Student: The target is the ThiamineS protein from Pseudomonadota: MPRLTIAPNLRRHVDCPPLQLDGGTVGEVLRAAWQHSPRLQGYVLDEQGAVRQHVMVFVNGQRIHDRLGLSDAVAPADEVQIFQALTGG

The starting nanobody, numbered sequentially rather than by an antibody scheme, is: QVQLQESGGGLVQAGGSLRLSCAVSGIIGDIEIDYWYRQAPGKQRELVAIISDQGIRLYADSAKGRFTISRDNTKNTVYLQMDNLKPEDTAVYYCNAQDDDDDYWGQGTQVTVSS

The two are predicted to dock like this:
């Protein structure tokens, strides 16, 4: 099962420990994450469902390409990592 | 209290190299992630590189293939090796460290790349 981690500056706002989640795409893994930590969605996605400009999502060390459709593939051994850049507050 | 001090900046010609250092002092046992950011005049601060306490290294697209982040735990120092520098890399570079409770910032070190 893919593993999801979020950076400490996000964990201060949202209770989201490292999670083992089902999903074959970034979108599927994130949807499973919202079920565990519903408030996380608003920190990661904008109102259009796209990854926010100052939020970065990586799969196995590679930044995702599809920030709106979240279609990047996730293998069972992959790690999905979410970071928030401190550029606009 | 955790304190960060950047060094290694300076003036270099395009194509050159610099190694930035971020010395971490104080109560540092819980630092999970270290970052390098940069801010050019008139631009927003942007992420350059990330290193976790587990040794995972991540890079912004602008840094891939040219920059390398590393950590020496015996010296409590994070490095940014910058190769093939370009004028657009001109910025103040900041290190940032995070634990569960707080963010810590250095004062920044200026990097100027001349053509």
């Amino acid at each position: 099962m893919p593993r999801l981690t979020i950076a400490p500056n996000l964990r201060r706002h949202v209770d989201c420990p490292p999670l083992q989640l089902d999903g074959g795409t970034v979108g599927e893994v994130l949807r499973a994450a919202w079920q565990h930590s519903p408030r996380l969605q608003g920190y990661v996605l904008d109102e259009q469902g796209a990854v926010r400009q100052h939020v970065m999502v990586f799969v196995n060390g590679q930044r995702i390409h599809d920030r709106l459709g979240l279609s990047d593939a996730v293998a069972p051994a992959d790690e999905v990592q979410i970071f928030q850049a401190l550029t606009g507050g | 209290q955790v304190q960060l001090q950047e060094s290694g900046g300076g003036l270099v010609q395009a194509g050159g190299s610099l190694r930035l250092s971020c010395a971490v002092s104080g109560i540092i046992g819980d630092i999970e992630i270290d970052y390098w950011y940069r801010q050019a005049p008139g631009k927003q601060r942007e992420l350059v590189a990330i290193i976790s306490d587990q040794g995972i290294r991540l890079y912004a697209d602008s840094a891939k293939g040219r920059f390398t982040i590393s950590r020496d735990n015996t010296k409590n120092t994070v490095y940014l090796q910058m190769d093939n520098l370009k004028p657009e890399d001109t910025a103040v570079y900041y290190c940032n460290a995070q634990d569960d409770d707080d963010d810590y910032w250095g004062q920044g070190t200026q990097v100027t790349v001349s053509s």

All structures here are modelled, and every effect on binding is a prediction, not a measurement.

In the first trial, does L58Y weaken the binder's hold?

Tutor: No, the predicted hold becomes firmer. In CDR2, Leu58 lies against target Phe58, Gly61 and Phe83. Tyrosine touches target Met56, Phe58 and Arg63, and hydrogen-bonds to Arg63. A ring with a polar tip probably suits this mixed surface. This variant becomes the parent, the design that later trials build on.

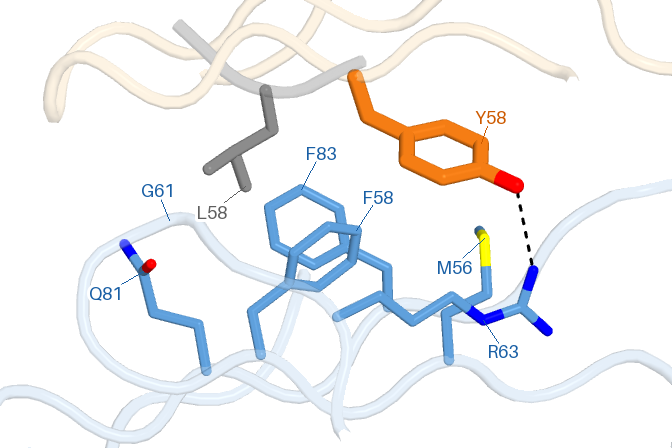
L58Y near target Met56, Phe58 and Arg63, with the old side chain gray, the new one orange and target residues blue. Each close-up shows one of several predicted models, with close polar atoms joined by dashes; the text goes by what most predictions agree on, which may be fewer bonds.

Student: Would D100G count as affinity maturation?

Tutor: No, predicted affinity erodes. Asp100 in CDR3 forms a salt bridge with target Arg11. Glycine removes the charge and may loosen the loop, and the variant has no reliable pose.

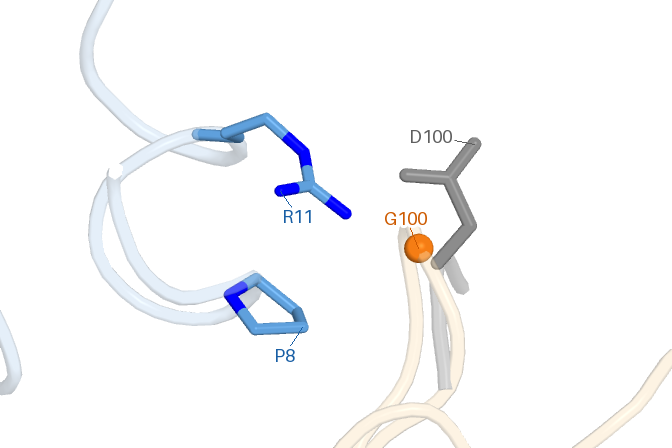
D100G beside target Pro8 and Arg11.

Student: With Y58I and D103N, is the binder tighter or looser than the parent?

Tutor: Far looser, by prediction. Isoleucine cannot make Tyr58's hydrogen bond to target Arg63, and asparagine lacks the charge that pairs CDR3's Asp103 with target Arg12. No convincing complex emerges, and either loss could be responsible.

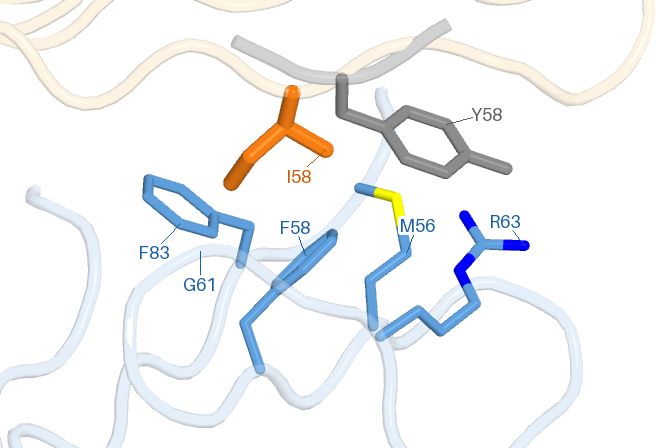
Y58I among target Met56, Phe58 and Arg63.

Student: Do S52V and Q98L reduce the hold?

Tutor: Yes, the modelled hold drops sharply. Ser52 in CDR2 only grazes target Phe83, while Gln98 in CDR3 rests on target Pro8 and Asn9. Both replacements give up polar groups, but the pose is too uncertain to show which matters.

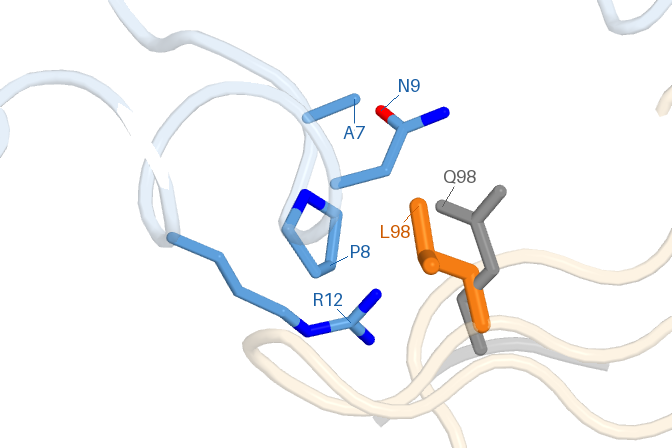
Q98L, overlaid on the parent's pose, near target Pro8 and Asn9.

Student: Would I56L with D103W mature affinity?

Tutor: No, computed affinity falls. In CDR2, leucine keeps Ile56's contacts with target Gln81 and Phe83 but loses Phe58 and Gly61. Trp103 trades the salt bridge to target Arg12 for packing against Asn9 and Leu86. Binder Tyr35 and Gln98 gain hydrogen bonds and Tyr58 loses its own, so the new contacts apparently fail to cover the losses.

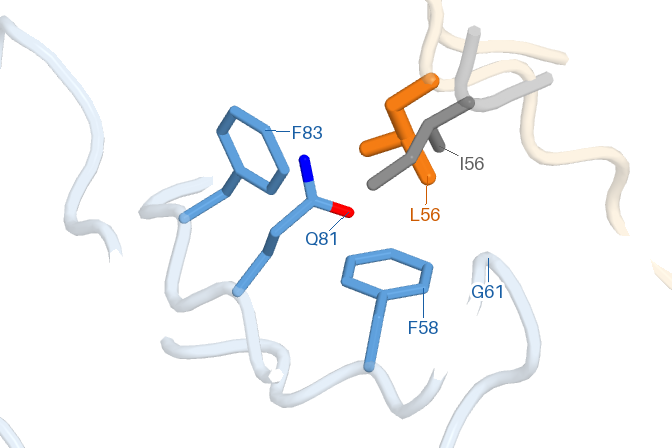
I56L near target Phe58, Gly61, Gln81 and Phe83.

Student: Is the S52G and I56D variant tighter or looser?

Tutor: Much looser in the prediction, with no dependable pose. Glycine removes Ser52's light touch on target Phe83. Aspartate puts a charge where Ile56 meets target Phe58 and Phe83, which may be costly, though this pair cannot isolate it.

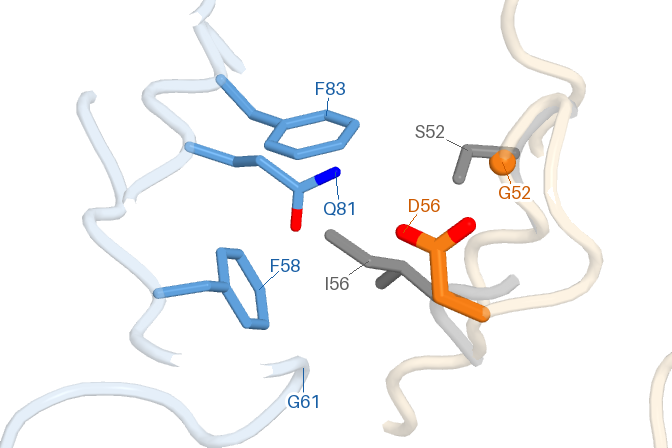
I56D and S52G, overlaid on the parent's pose, by target Phe58 and Phe83.

Student: Do S52H and D103S loosen the grip?

Tutor: Yes, the expected grip is far weaker, and the binder's placement is uncertain. Histidine adds bulk near target Phe83, and serine cannot keep Asp103's salt bridge to target Arg12.

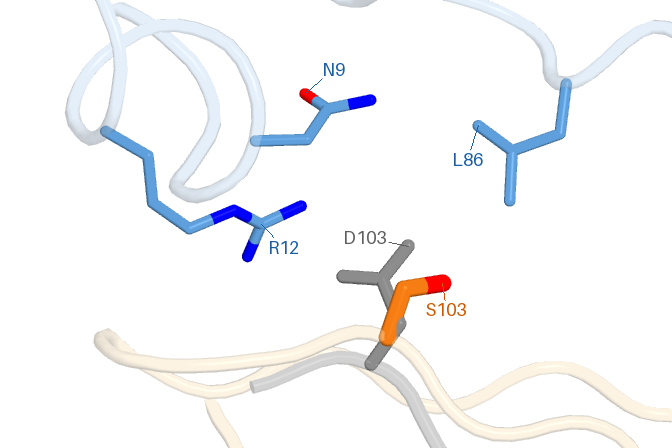
D103S near target Asn9, Arg12 and Leu86.

Student: Are I56N and Q98Y affinity-maturing?

Tutor: No, predicted affinity erodes badly. Asparagine replaces the hydrocarbon facing target Phe58 and Phe83 with a polar amide, and tyrosine may crowd Gln98's place by target Pro8 and Asn9. Without a credible pose, both explanations stay tentative.

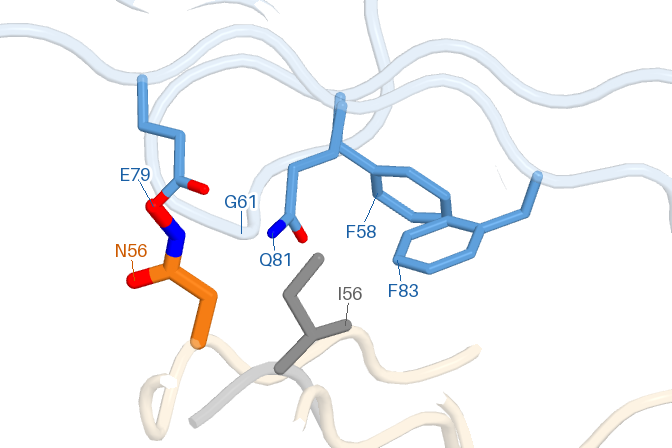
I56N near target Phe58, Gln81 and Phe83.

Student: Tighter or looser with D102N and D103N?

Tutor: Looser, as modelled, with no settled pose. In the parent, Asp102 makes a backbone hydrogen bond with target Arg12, and Asp103 pairs with its charge. Asparagine largely preserves shape, so the lost negative charge is the likely cause.

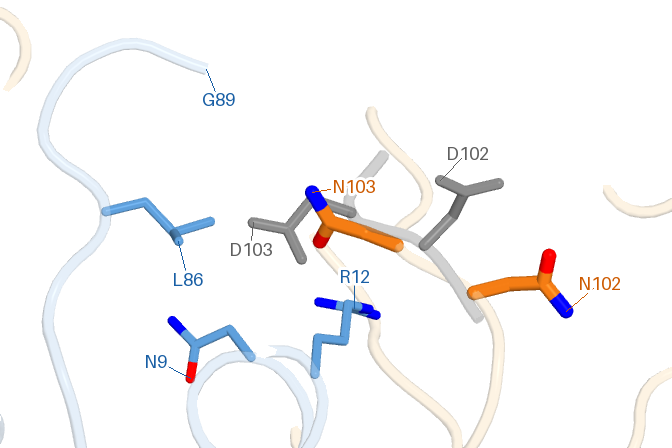
D102N and D103N near target Asn9 and Arg12.

Student: Do E32I and D103Q reduce the hold?

Tutor: Yes, the predicted hold is greatly reduced. Glu32 in CDR1 sits against target Pro8 and forms a salt bridge with Arg11. Together, the mutations strip an acidic partner from both target Arg11 and Arg12, which may be why no trustworthy pose appears.

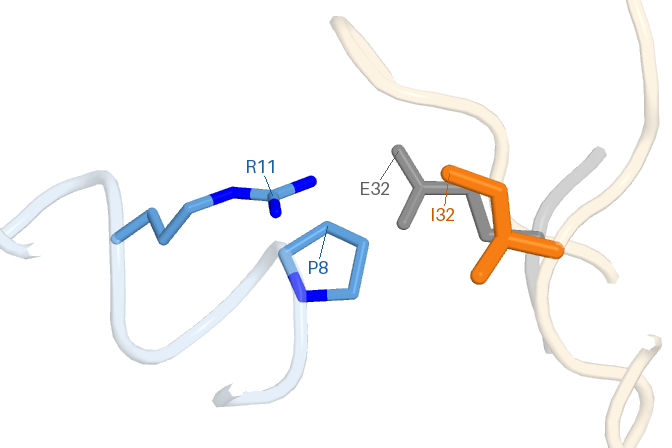
E32I beside target Pro8 and Arg11.

Student: Would I33F with S52G mature affinity?

Tutor: Yes, computed affinity improves, making this the new parent. Phe33 in CDR1 touches the same target residues as isoleucine, Ala7, Pro8 and Phe83, perhaps filling the space better. Gly52 has no steady contact. Binder Tyr58 gains target Gly61 and Gln81 as Ile56 leaves them, and framework Arg45 hydrogen-bonds to the backbone of target Leu86. Neither mutation can take sole credit.

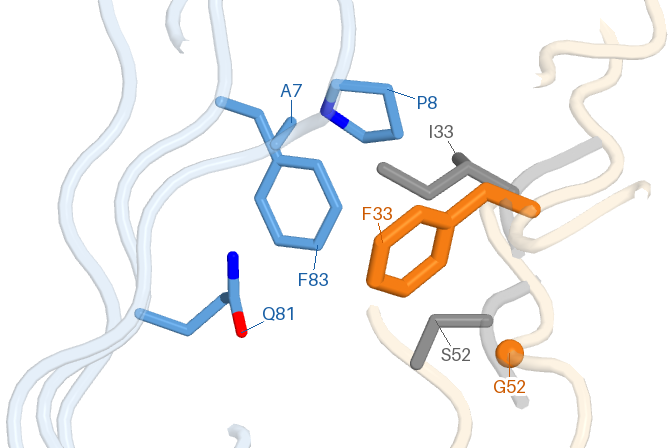
I33F and S52G near target Ala7, Pro8 and Phe83.

Student: Relative to that parent, are Y35R and Y58L tightening or loosening?

Tutor: Strongly loosening, by prediction, and the pose becomes unreliable. Tyr35 in CDR1 and Tyr58 both lean on target Phe83, with Tyr58 also covering Phe58, Gly61 and Gln81. Removing both rings, and adding a charge, probably spoils that packing.

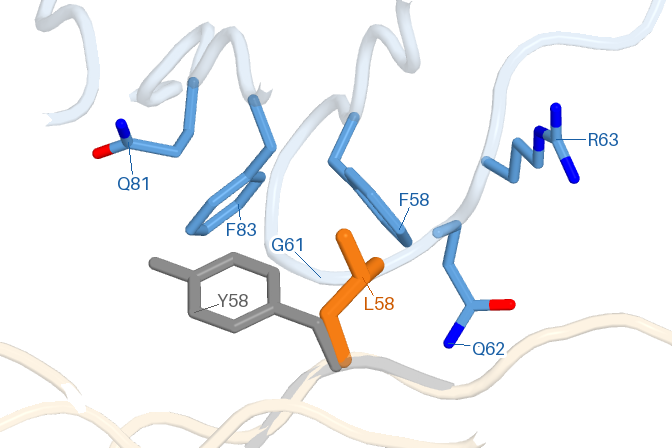
Y58L, overlaid on the parent's pose, near target Phe58, Gln81 and Phe83.

Student: Do I56R and N96E weaken the hold?

Tutor: No, the modelled hold becomes firmer, and both are carried forward. Ile56 by now only brushes target Glu79. Arginine forms a salt bridge with it, lies against target Asn60 and hydrogen-bonds to that residue's backbone. Binder Tyr58 also gains a hydrogen bond to Glu79. Position 96 in CDR3 just skims target Leu86 before and after, so the contacts point toward arginine, although it is not tested alone.

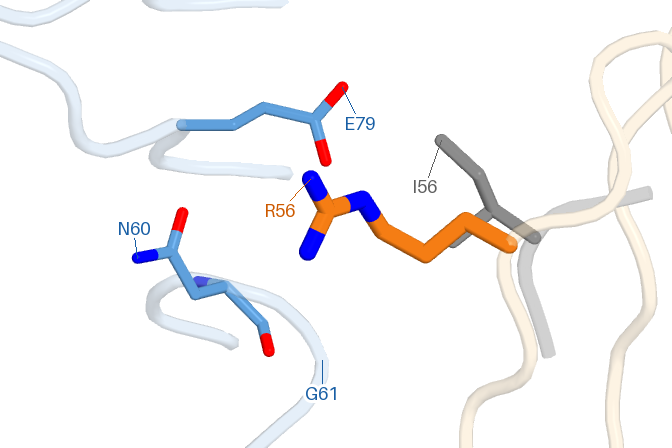
I56R near target Asn60, Gly61 and Glu79.

Student: Would Y58I with D102F be affinity-maturing?

Tutor: No, expected affinity falls steeply. Ile58 keeps target Phe58, Gly61 and Phe83 but loses Gln81 and the hydrogen bond to Glu79. Phe102 retains the backbone bond with target Arg12. Further off, framework Tyr37 loses target Leu86, and binder Gln98 loses target Asn9.

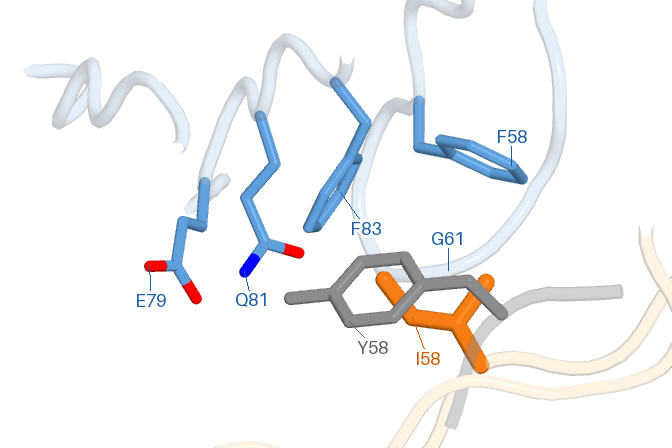
Y58I near target Phe58, Glu79 and Gln81.

Student: Is Y58I alone tighter or looser?

Tutor: Far looser in the prediction, so this mutation is costly by itself. Isoleucine touches only target Phe58 and Phe83, and binder Tyr37 slips off target Ala85. Hydrophobic bulk seems insufficient here without tyrosine's reach and hydroxyl.

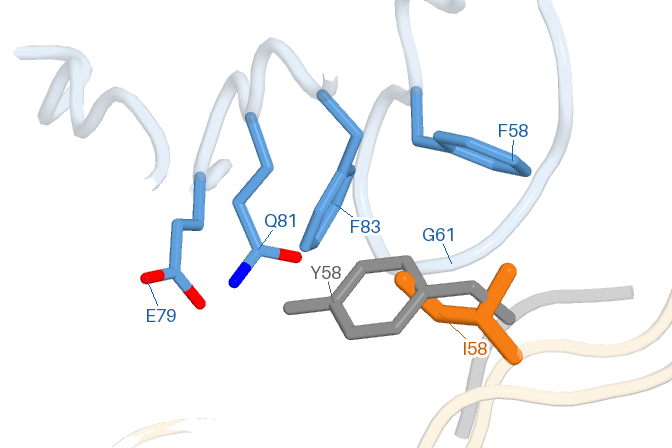
Y58I beside target Phe58, Glu79 and Phe83.

Student: Do Y35N and E96Q reduce the hold?

Tutor: Yes, the computed hold is much weaker. Asn35 loses tyrosine's contact with target Phe83, while Gln96 still only grazes target Leu86. Binder Phe33 and Gln98 pick up contacts with target Ala7 and Asn9, respectively. The missing ring is a plausible cause, but the lost charge may also count.

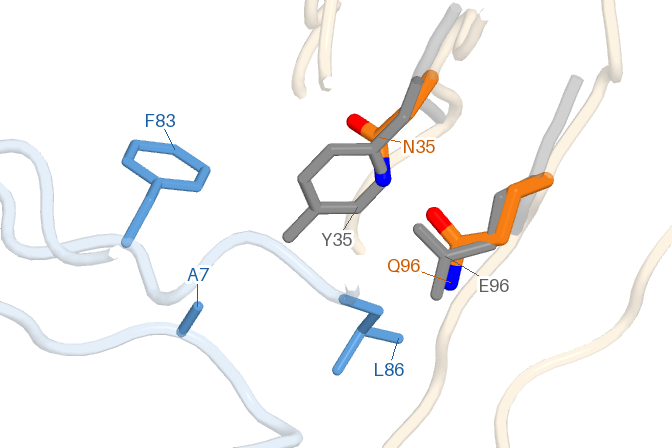
Y35N and E96Q near target Phe83 and Leu86.

Student: Would R56S with D103T mature affinity?

Tutor: No, predicted affinity erodes severely, with no clear pose. Short, neutral side chains can replace neither Arg56's salt bridge to target Glu79 nor Asp103's to target Arg12.

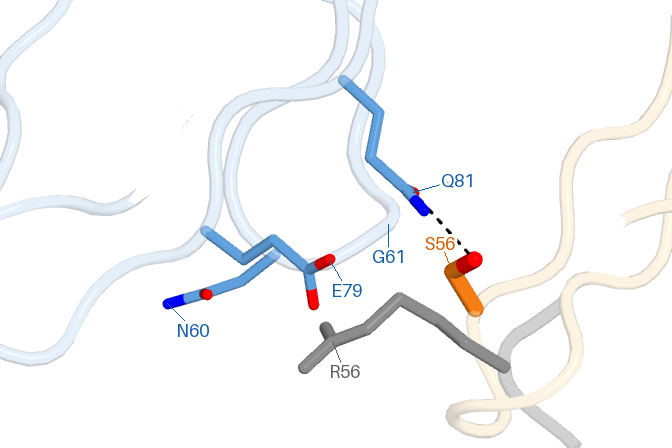
R56S near target Asn60 and Glu79.

Student: Tighter or looser with F33V and D103E?

Tutor: Much looser, as modelled. Val33 keeps target Pro8 but loses Phe83, and binder Tyr58 loses its hydrogen bond to target Glu79. Glu103 preserves the salt bridge to target Arg12, so suspicion falls on the smaller valine, though glutamate's extra length could matter.

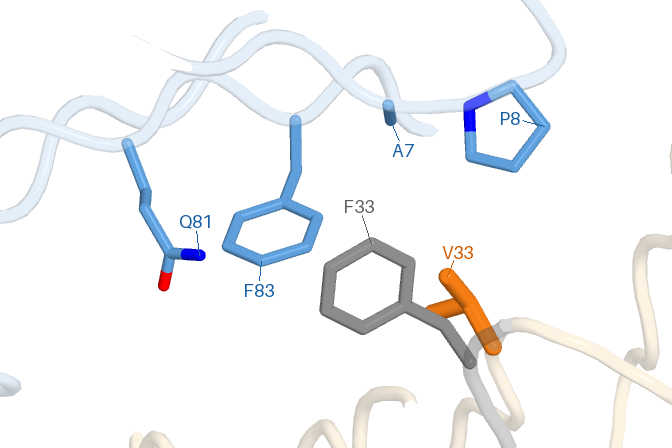
F33V near target Pro8 and Phe83.

Student: Do F33V and Y58I together weaken the hold?

Tutor: Yes, the predicted loss is large. Val33 reaches both target Pro8 and Phe83 this time, but Ile58 again gives up target Gln81 and Glu79. New contacts from binder Ile50 to target Phe58 and binder Glu96 to target Leu86 do not appear to compensate. Since Y58I alone is so damaging, this says little about valine.

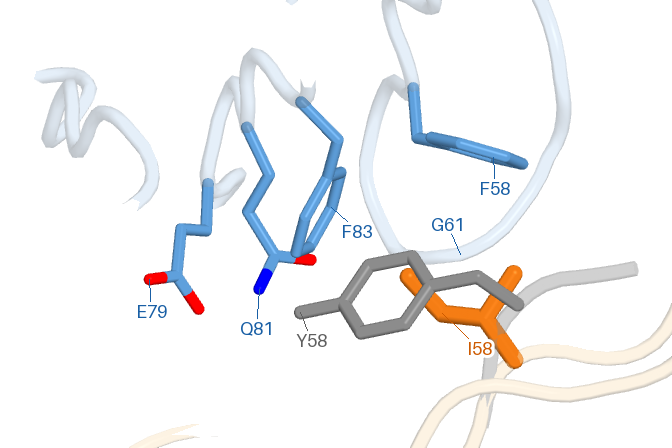
Y58I near target Glu79, Gln81 and Phe83.

Student: Which design is best overall?

Tutor: The one carrying I33F, S52G, I56R, L58Y and N96E. It is predicted to bind far better than the start, with a confidently modelled interface.

Its sequence is: QVQLQESGGGLVQAGGSLRLSCAVSGIIGDIEFDYWYRQAPGKQRELVAIIGDQGRRYYADSAKGRFTISRDNTKNTVYLQMDNLKPEDTAVYYCEAQDDDDDYWGQGTQVTVSS

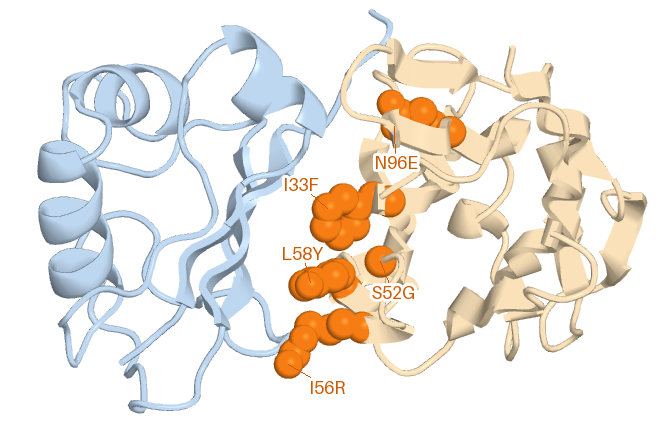
The final complex, with the target pale blue, the binder pale orange and the side chains changed from the start as orange spheres.

Student: What does this target want from a binder?

Tutor: The predictions favor aromatic rings around target Phe83, supplied by binder Phe33, Tyr35 and Tyr58. The evidence is clearest for Tyr58, which outperforms leucine and isoleucine in single mutations and offers a hydrogen bond as well as packing.

They also favor complementary charges on either side: binder Arg56 for target Glu79, Glu32 and Asp100 for target Arg11, and Asp103 for target Arg12, which also hydrogen-bonds along the acidic CDR3. Binder Gln98 rests on target Pro8 and Asn9, while framework Tyr37 and Trp105 cover target Leu86, though those two are never varied.

The changes to avoid, by these predictions, are swapping the rings for smaller or charged side chains and neutralizing the acids that face the target's arginines. Most of that evidence comes from paired mutations, so the pattern is firmer than the case for each position.